# Substitutions in a minibinder against a Desulfonispora transposase/invertase

The target is a TIGR01784 family transposase/invertase from Desulfonispora thiosulfatigenes DSM 11270, possibly a single domain of it: MAGEILEKLSQDEKARAIYQQRRKWYLDKVSSEKYFLSKGREEGIKEGIKEGIKEGIKEGIKEGIKEGELKGKRDIAKKLISLGIEIDKIEEATKLSRAEIEEIANE

The starting binder has 91 residues: NNNSSEDEEELRELIQEIFRRLAIMYTLVVKALAKILKDPSMSDEEKDKKKELIREVLEYVLKWLERMQAVRPSEDIDALIEKVERVLAFL

Here is the predicted structure of the unmutated complex.
């Protein structure tokens, strides 16, 4: 009973966070597209601006994924070390170097 | 055009690479869990500490799977989310 309630609450928080992120991204995209379409017939001139916005969004998503994952890797490596998992497998799972993993092990 | 196709391919490849590493993390901790459950010499306290570490790794994996599913949905990501959730419920 208590475990089921806690899991339901945890899932609700996760689902809300995912929904908010998906909704924000969708709304930003729709607003950008409506703006360019509503400005009229200058599609040739606006095409260059539209392409630049798409490129910036894609690059921002890629950089956010890389930065966010990198920050968490060290914490995960520490946990995998504590579980007795081999350095070779930790390298594969985290893409941290052996030197970095050994540094984490000595913390 | 060609540039747009390359950018989409790069994002897809990045997501696939991160998914592969998350799947490796899942496999490693599930194997560790199996060893813990089969070890008759491990104290209940040590088992609980290792289970908590496994839970924390799986929660990290789940967090990132959910983020990637939000960016580029896929059936493979959904399937691993379900596997991770089942192990978390068991813990």
């Amino acid at each position: 009973m208590a475990g089921e309630i806690l899991e339901k609450l945890s899932q609700d928080e996760k689902a809300r966070a995912i929904y908010q992120q998906r909704r924000k991204w969708y709304l930003d995209k729709v607003s950008s597209e409506k703006y360019f379409l509503s400005k009229g017939r200058e599609e040739g001139i606006k095409e260059g601006i539209k392409e630049g916005i798409k490129e910036g969004i894609k690059e921002g998503i890629k950089e956010g994924i890389k930065e966010g994952e990198l920050k968490g890797k060290r914490d995960i490596a520490k946990k995998l070390i504590s579980l007795g998992i081999e350095i070779d497998k930790i390298e594969e799972a985290t893409k941290l170097s052996r030197a970095e993993i050994e540094e984490i092990a000595n913390e | 055009n060609n540039n747009s196709s390359e950018d989409e391919e790069e994002l897809r490849e990045l997501i696939q690479e991160i998914f592969r590493r998350l799947a490796i993390m899942y496999t490693l901790v599930v194997k560790a869990l199996a060893k813990i459950l089969k070890d008759p010499s491990m104290s209940d306290e040590e088992k609980d500490k290792k289970k908590e570490l496994i839970r924390e790794v799986l929660e990290y994996v789940l967090k990132w799977l959910e983020r990637m599913q939000a960016v580029r949905p896929s059936e493979d990501i959904d399937a691993l989310i379900e596997k991770v959730e089942r192990v978390l419920a068991f813990l």

The site is mostly helical, running from target E55 to K95. Hydrophobic target residues I61, I65, I76, L80, L83 and I85 lie among charged ones, including K62, E69 and K79. The binder covers them with helix 1 (contacts from D7 to L28) and helix 2 (K50 to V71). All structures and binding effects here are computed, and none is measured. Below, residues belong to the binder unless marked as the target's.

1. E8D/L28F/A70V changes a salt bridge to target K58, a leucine against target I85 and K89, and a noncontacting alanine. With these in place, the binder is predicted to underperform the start. D8 and F28 keep the same partners, but the binder shifts and E10 loses its salt bridge to target K62. The bulkier ring might cause the shift, though it is not tested alone.

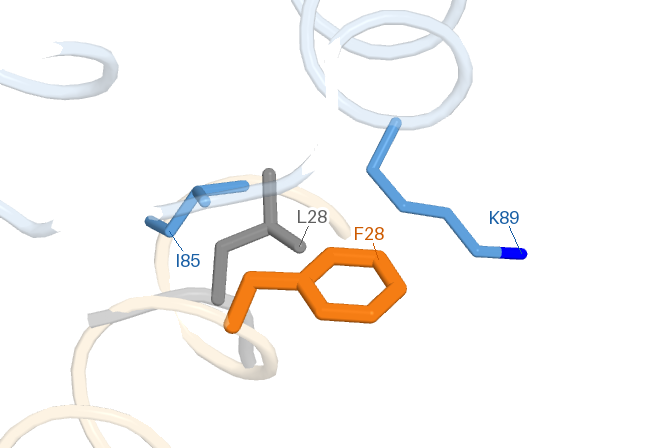
L28F beside target I85 and K89, with the old side chain gray, the new one orange and target residues blue. Throughout, dashed lines are the polar contacts of just the one model drawn; the text follows the consensus of the predictions, so the two can differ.

2. E10M/E56I/L62Y replaces the glutamates paired with target K62 and K79, plus a noncontacting helix 2 leucine. Should it be adopted, the target is expected to be held far more weakly. No reliable complex emerges, perhaps because two salt bridges go at once.

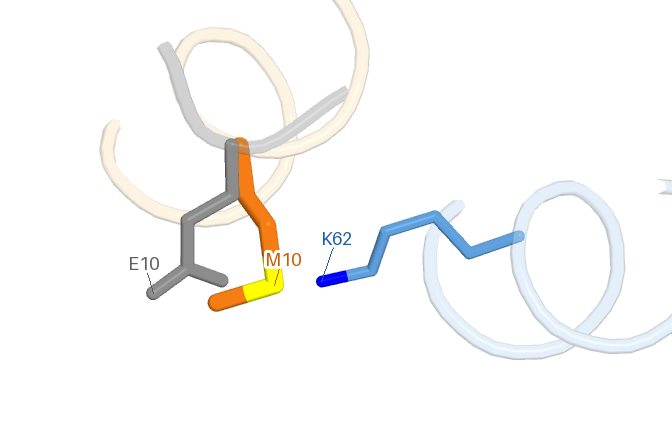
E10M overlaid on the earlier pose, near target K62.

3. L22K puts a charge at a helix 1 position with no steady target contact. The prediction flags it as probably tighter than the start. K22 forms a salt bridge with target E69, and the binder shifts so that R21 no longer sits near target K73. Both changes plausibly improve the electrostatics. L22K is carried forward.

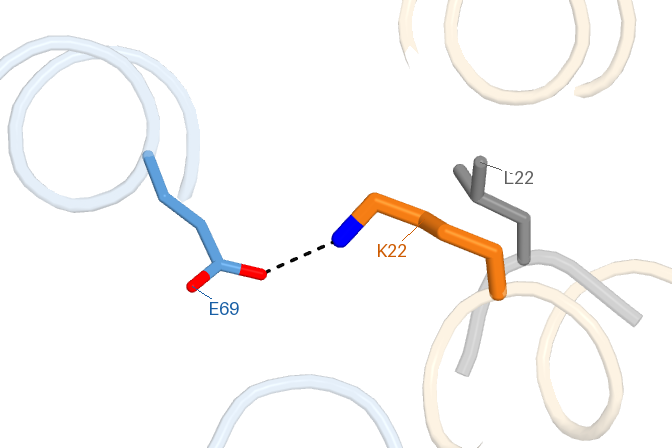
L22K with target E69.

4. L11Y/E17I/K50E alters a leucine against target K58 and K62, a glutamate grazing target K95, and a lysine that hydrogen-bonds to the target S82 backbone. For this variant, predicted binding strength shrinks sharply. There is no dependable pose to inspect, but glutamate cannot donate the hydrogen bond that K50 does, which may contribute.

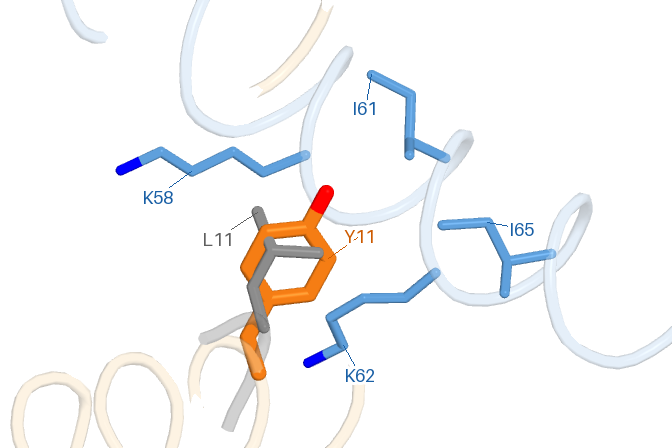
L11Y overlaid on the earlier pose, near target K58, I61, K62 and I65.

5. R21M/A32K/W64N changes an arginine paired with target E69 but close to target K95, a noncontacting alanine, and a tryptophan over target I65, G68 and E69. With these in place, the modelled binder far outperforms the best design so far. M21 lies against target A93, T94 and K95, while K32 and N64 hydrogen-bond to the backbones of target L83 and E69, respectively. E17 gains a salt bridge to target K95. Relief of charge repulsion at position 21 may help, but the credit belongs to the set, and all three are carried forward.

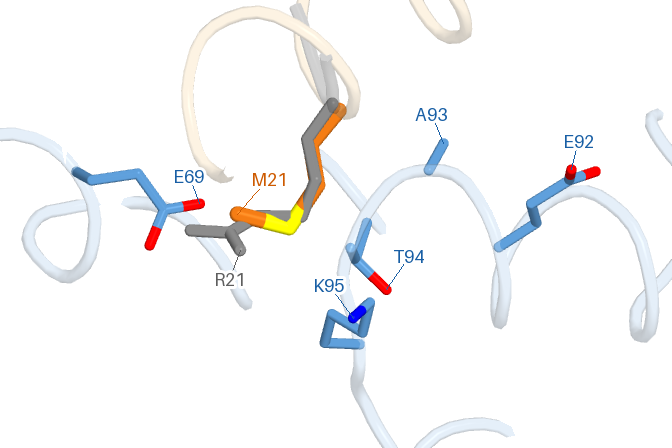
R21M with target E69, E92, A93, T94 and K95.

6. M68F enlarges a helix 2 residue that just brushes target I65. Should it be adopted, a weaker hold is predicted. F68 does rest on that isoleucine, but N64 loses its backbone hydrogen bond, and K22 and M25 lose some packing. The ring seems to gain its contact at their expense.

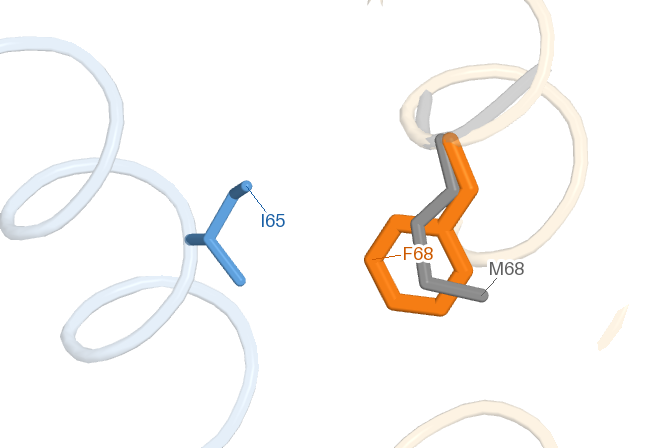
M68F beside target I65.

7. I15T/I54F/E56F replaces the isoleucines against target I65 and L83 and the glutamate paired with target K79. It is flagged as probably far looser in the model, with no trustworthy pose. Lost hydrophobic contact at 15 or crowding at 54 could be responsible.

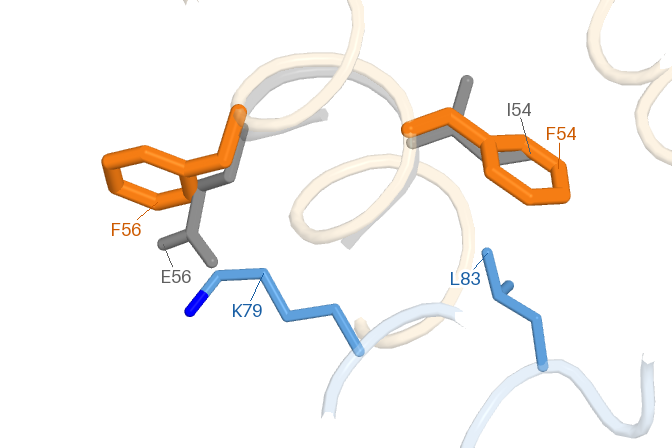
E56F and I54F overlaid on the earlier pose, near target K79 and L83.

8. M25L/Y60F/M68F changes a methionine against target I76, L80 and A93, a tyrosine hydrogen-bonded to target E69, and the methionine near target I65. For this variant, computed binding strength shrinks. L25 keeps its partners, while F60 keeps target I76 but has no hydroxyl for the hydrogen bonds. Since M68F is unfavorable alone, the cost of the other two is unclear.

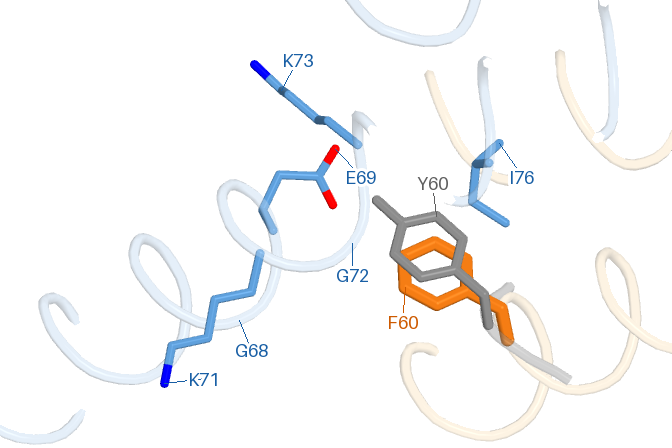
Y60F with target G68, E69, K71, G72, K73 and I76.

9. L53D/V57I/R67E alters helix 2, where L53 touches target K79, S82 and L83, V57 touches target I76, K79 and L80, and R67 touches target I65 and G68. With these in place, the binder is predicted to roughly match the best design so far, which is retained. I57 keeps the same partners, and a new salt bridge from D53 to target K79 may offset reduced packing at 53 and 67.

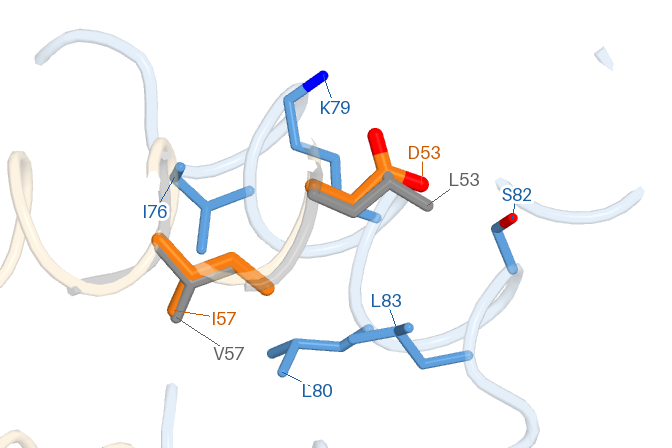
V57I and L53D with target I76, K79, L80, S82 and L83.

10. E56Q neutralizes the helix 2 glutamate paired with target K79. Should it be adopted, the target is expected to be held about as tightly. Q56 still lies along that lysine and hydrogen-bonds to it, so the charge itself appears dispensable. The design keeps E56.

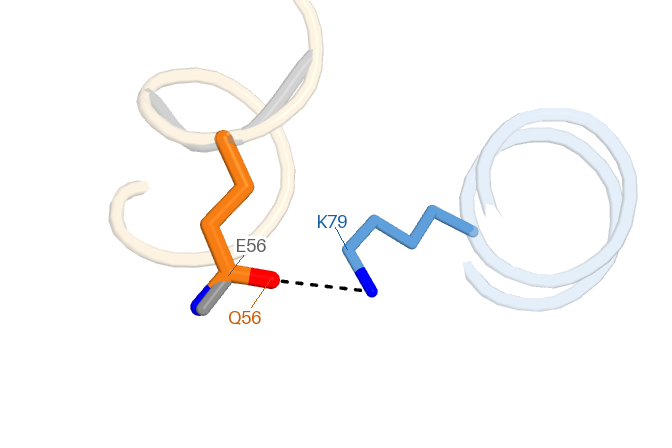
E56Q beside target K79.

11. E10R/M21I/R67K changes the salt bridge to target K62, the methionine over target A93 to K95, and the arginine on target I65 and G68. The prediction flags it as probably much looser. R10 only skims target K62, I21 loses target T94, and K67 loses target G68. Placing a positive charge opposite a lysine is a likely contributor, alongside the thinner packing.

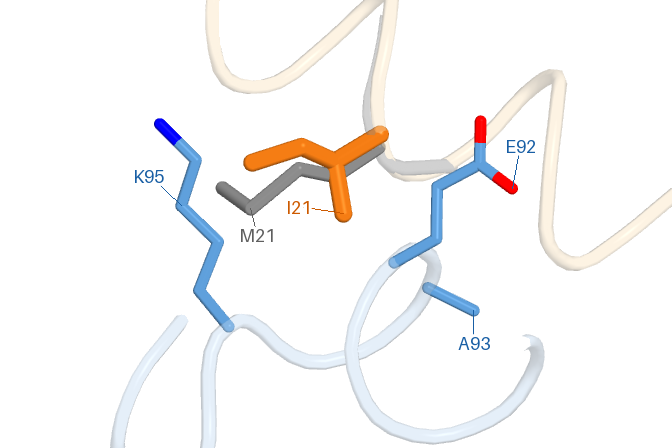
M21I with target E92, A93 and K95.

12. K22N shortens and neutralizes the lysine paired with target E69. For this variant, predicted binding strength falls. N22 makes no steady contact, and Y60 and N64 each lose a hydrogen bond to target E69. As with the original leucine, the position seems to lack the reach and charge to engage that glutamate.

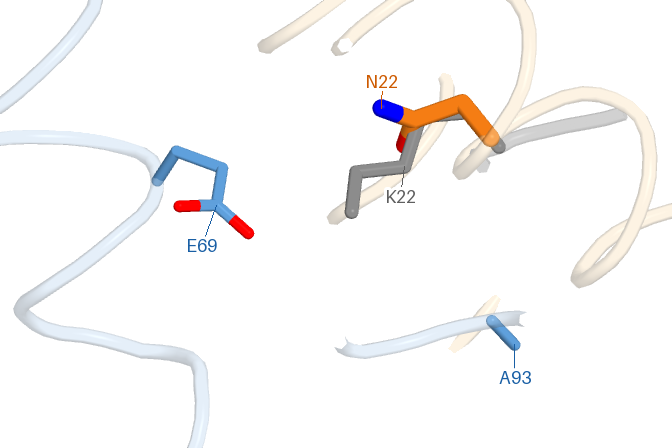
K22N with target E69 and A93.

13. L28D puts an acid where helix 1 meets target I85 and K89. With it in place, the modelled binder falls far short of the best design so far. D28 has no steady partner, the pose shifts, and E17 loses its salt bridge. A short, charged side chain is probably costly to bury against this hydrophobic patch.

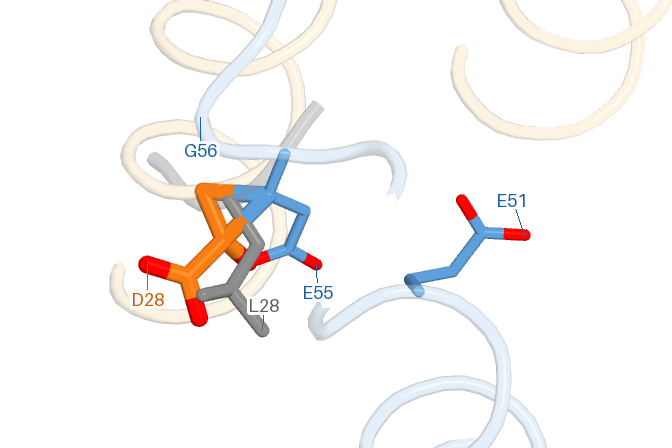
L28D in the variant's pose, with target E51, E55 and G56.

14. K32V replaces the helix 1 lysine that touches target L83 and hydrogen-bonds to its backbone. Should it be adopted, a far weaker hold is predicted. No convincing complex forms, so contacts cannot explain the result. Valine's branching next to the backbone may suit this helical position poorly.

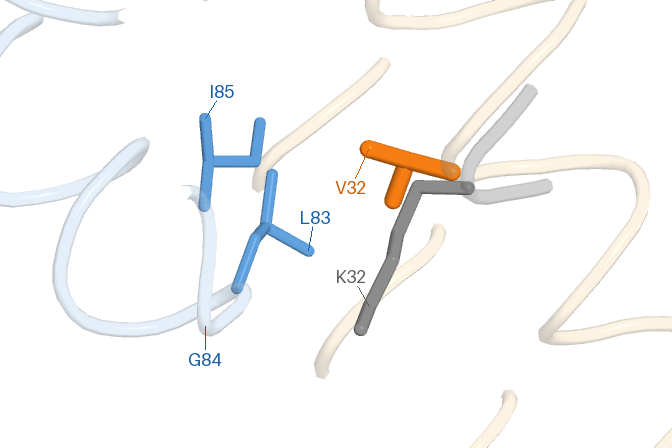
K32V overlaid on the earlier pose, near target L83, G84 and I85.

15. K32A returns that same partner of target L83 to alanine. It is flagged as probably indistinguishable in predicted binding, and K32 stays. A32 makes no steady contact, so the lysine's hydrogen bond looks optional. This points to valine itself as the trouble in variant 14, and to R21M, W64N or both as the gain in variant 5.

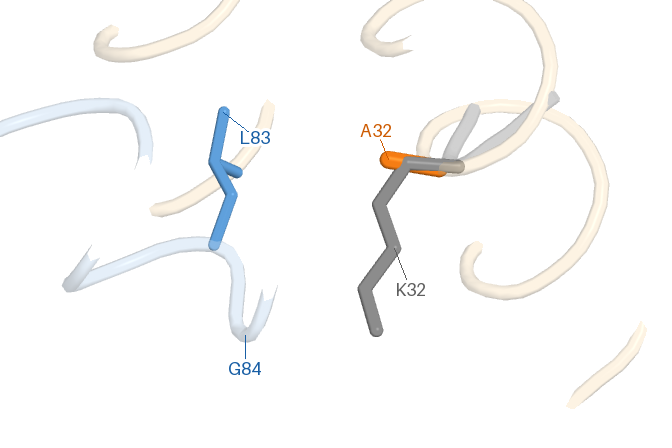
K32A with target L83 and G84.

16. E10Q/L28Y/E56G changes the salt bridges to target K62 and K79 and the leucine on target I85 and K89. For this variant, computed binding strength shrinks greatly. Q10 and Y28 hydrogen-bond to target K62 and E92, respectively, but Y28 leaves target I85 and G56 makes little contact. The new bonds apparently cannot replace what is lost, and glycine may also destabilize helix 2.

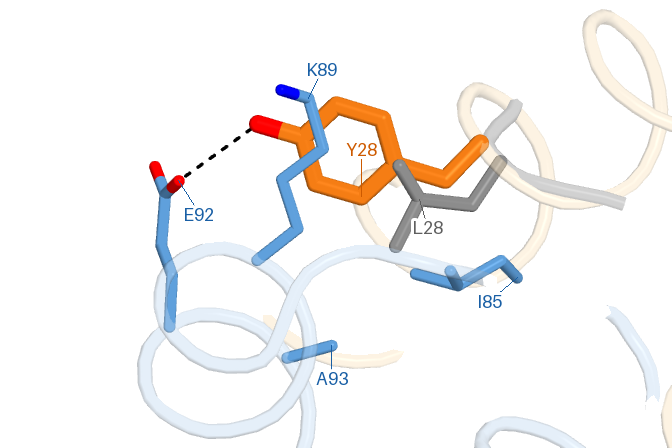
L28Y with target I85, K89, E92 and A93.

17. I24P/L28A/R67F replaces an isoleucine on target E92 and A93, the leucine on target I85 and K89, and the arginine on target I65 and G68. With these in place, the binder is predicted to underperform by a wide margin. Each new residue keeps only part of the old contact, and proline probably distorts helix 1 as well.

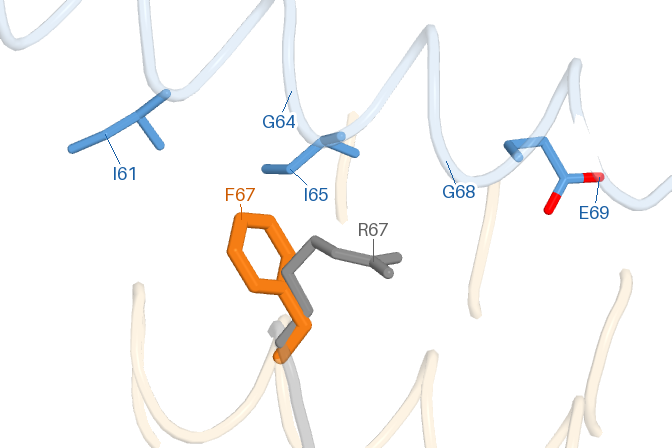
R67F with target I61, G64, I65, G68 and E69.

18. N64V removes the helix 2 amide that hydrogen-bonds to the target E69 backbone. Should it be adopted, the target is expected to be held more weakly. V64 hardly reaches that glutamate and cannot make the bond, which suggests that a compact polar side chain suits this spot.

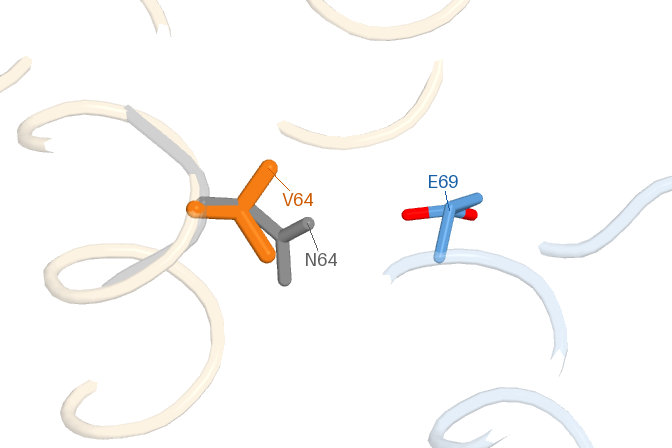
N64V beside target E69.

19. M68E puts a charge in place of the methionine that brushes target I65. The model flags it as probably looser. E68 has no steady contact, and Y60 loses a hydrogen bond to target E69. With phenylalanine also unfavorable, a flexible nonpolar residue may fit best here.

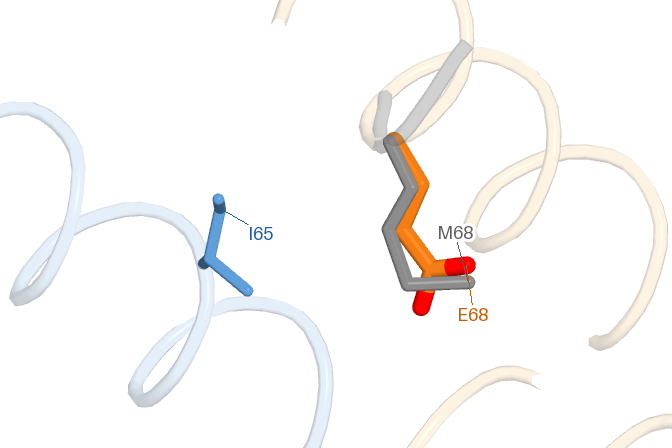
M68E beside target I65.

The best design overall is variant 5, which carries R21M/L22K/A32K/W64N and is predicted to bind far better than the start: NNNSSEDEEELRELIQEIFRMKAIMYTLVVKKLAKILKDPSMSDEEKDKKKELIREVLEYVLKNLERMQAVRPSEDIDALIEKVERVLAFL

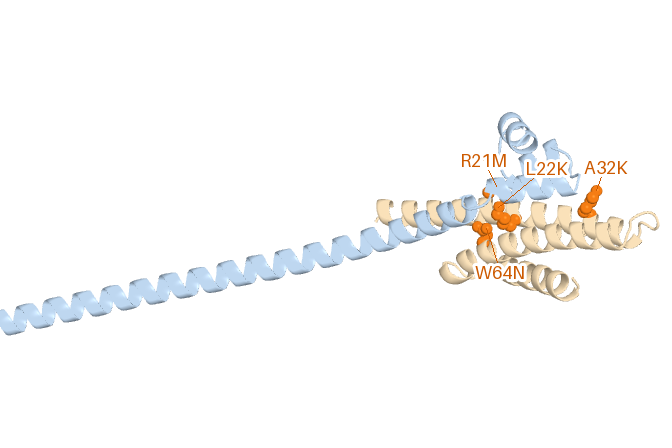
The final complex, with the target pale blue, the binder pale orange and side chains that differ from the start as orange spheres.

For this target, the predictions favor a hydrophobic face on two helices, with polar partners around target E69. The clearest single gain is a long, positive side chain at 22, joined at that glutamate by hydrogen bonds from Y60 and N64. Nonpolar packing comes from M21 near target A93 to K95, M25 and V57 on target I76 and L80, and L28 on target I85. E10 and E17 complement target K62 and K95, although neither is tested alone. Position 56 accepts glutamate or glutamine opposite target K79, and position 32 accepts lysine or alanine.

The predictions disfavor aspartate at 28, asparagine at 22, valine at 32 or 64, and phenylalanine or glutamate at 68. They also lean against positive charges facing the target's lysines and against proline or glycine in the contact helices, though that evidence comes only from combined substitutions.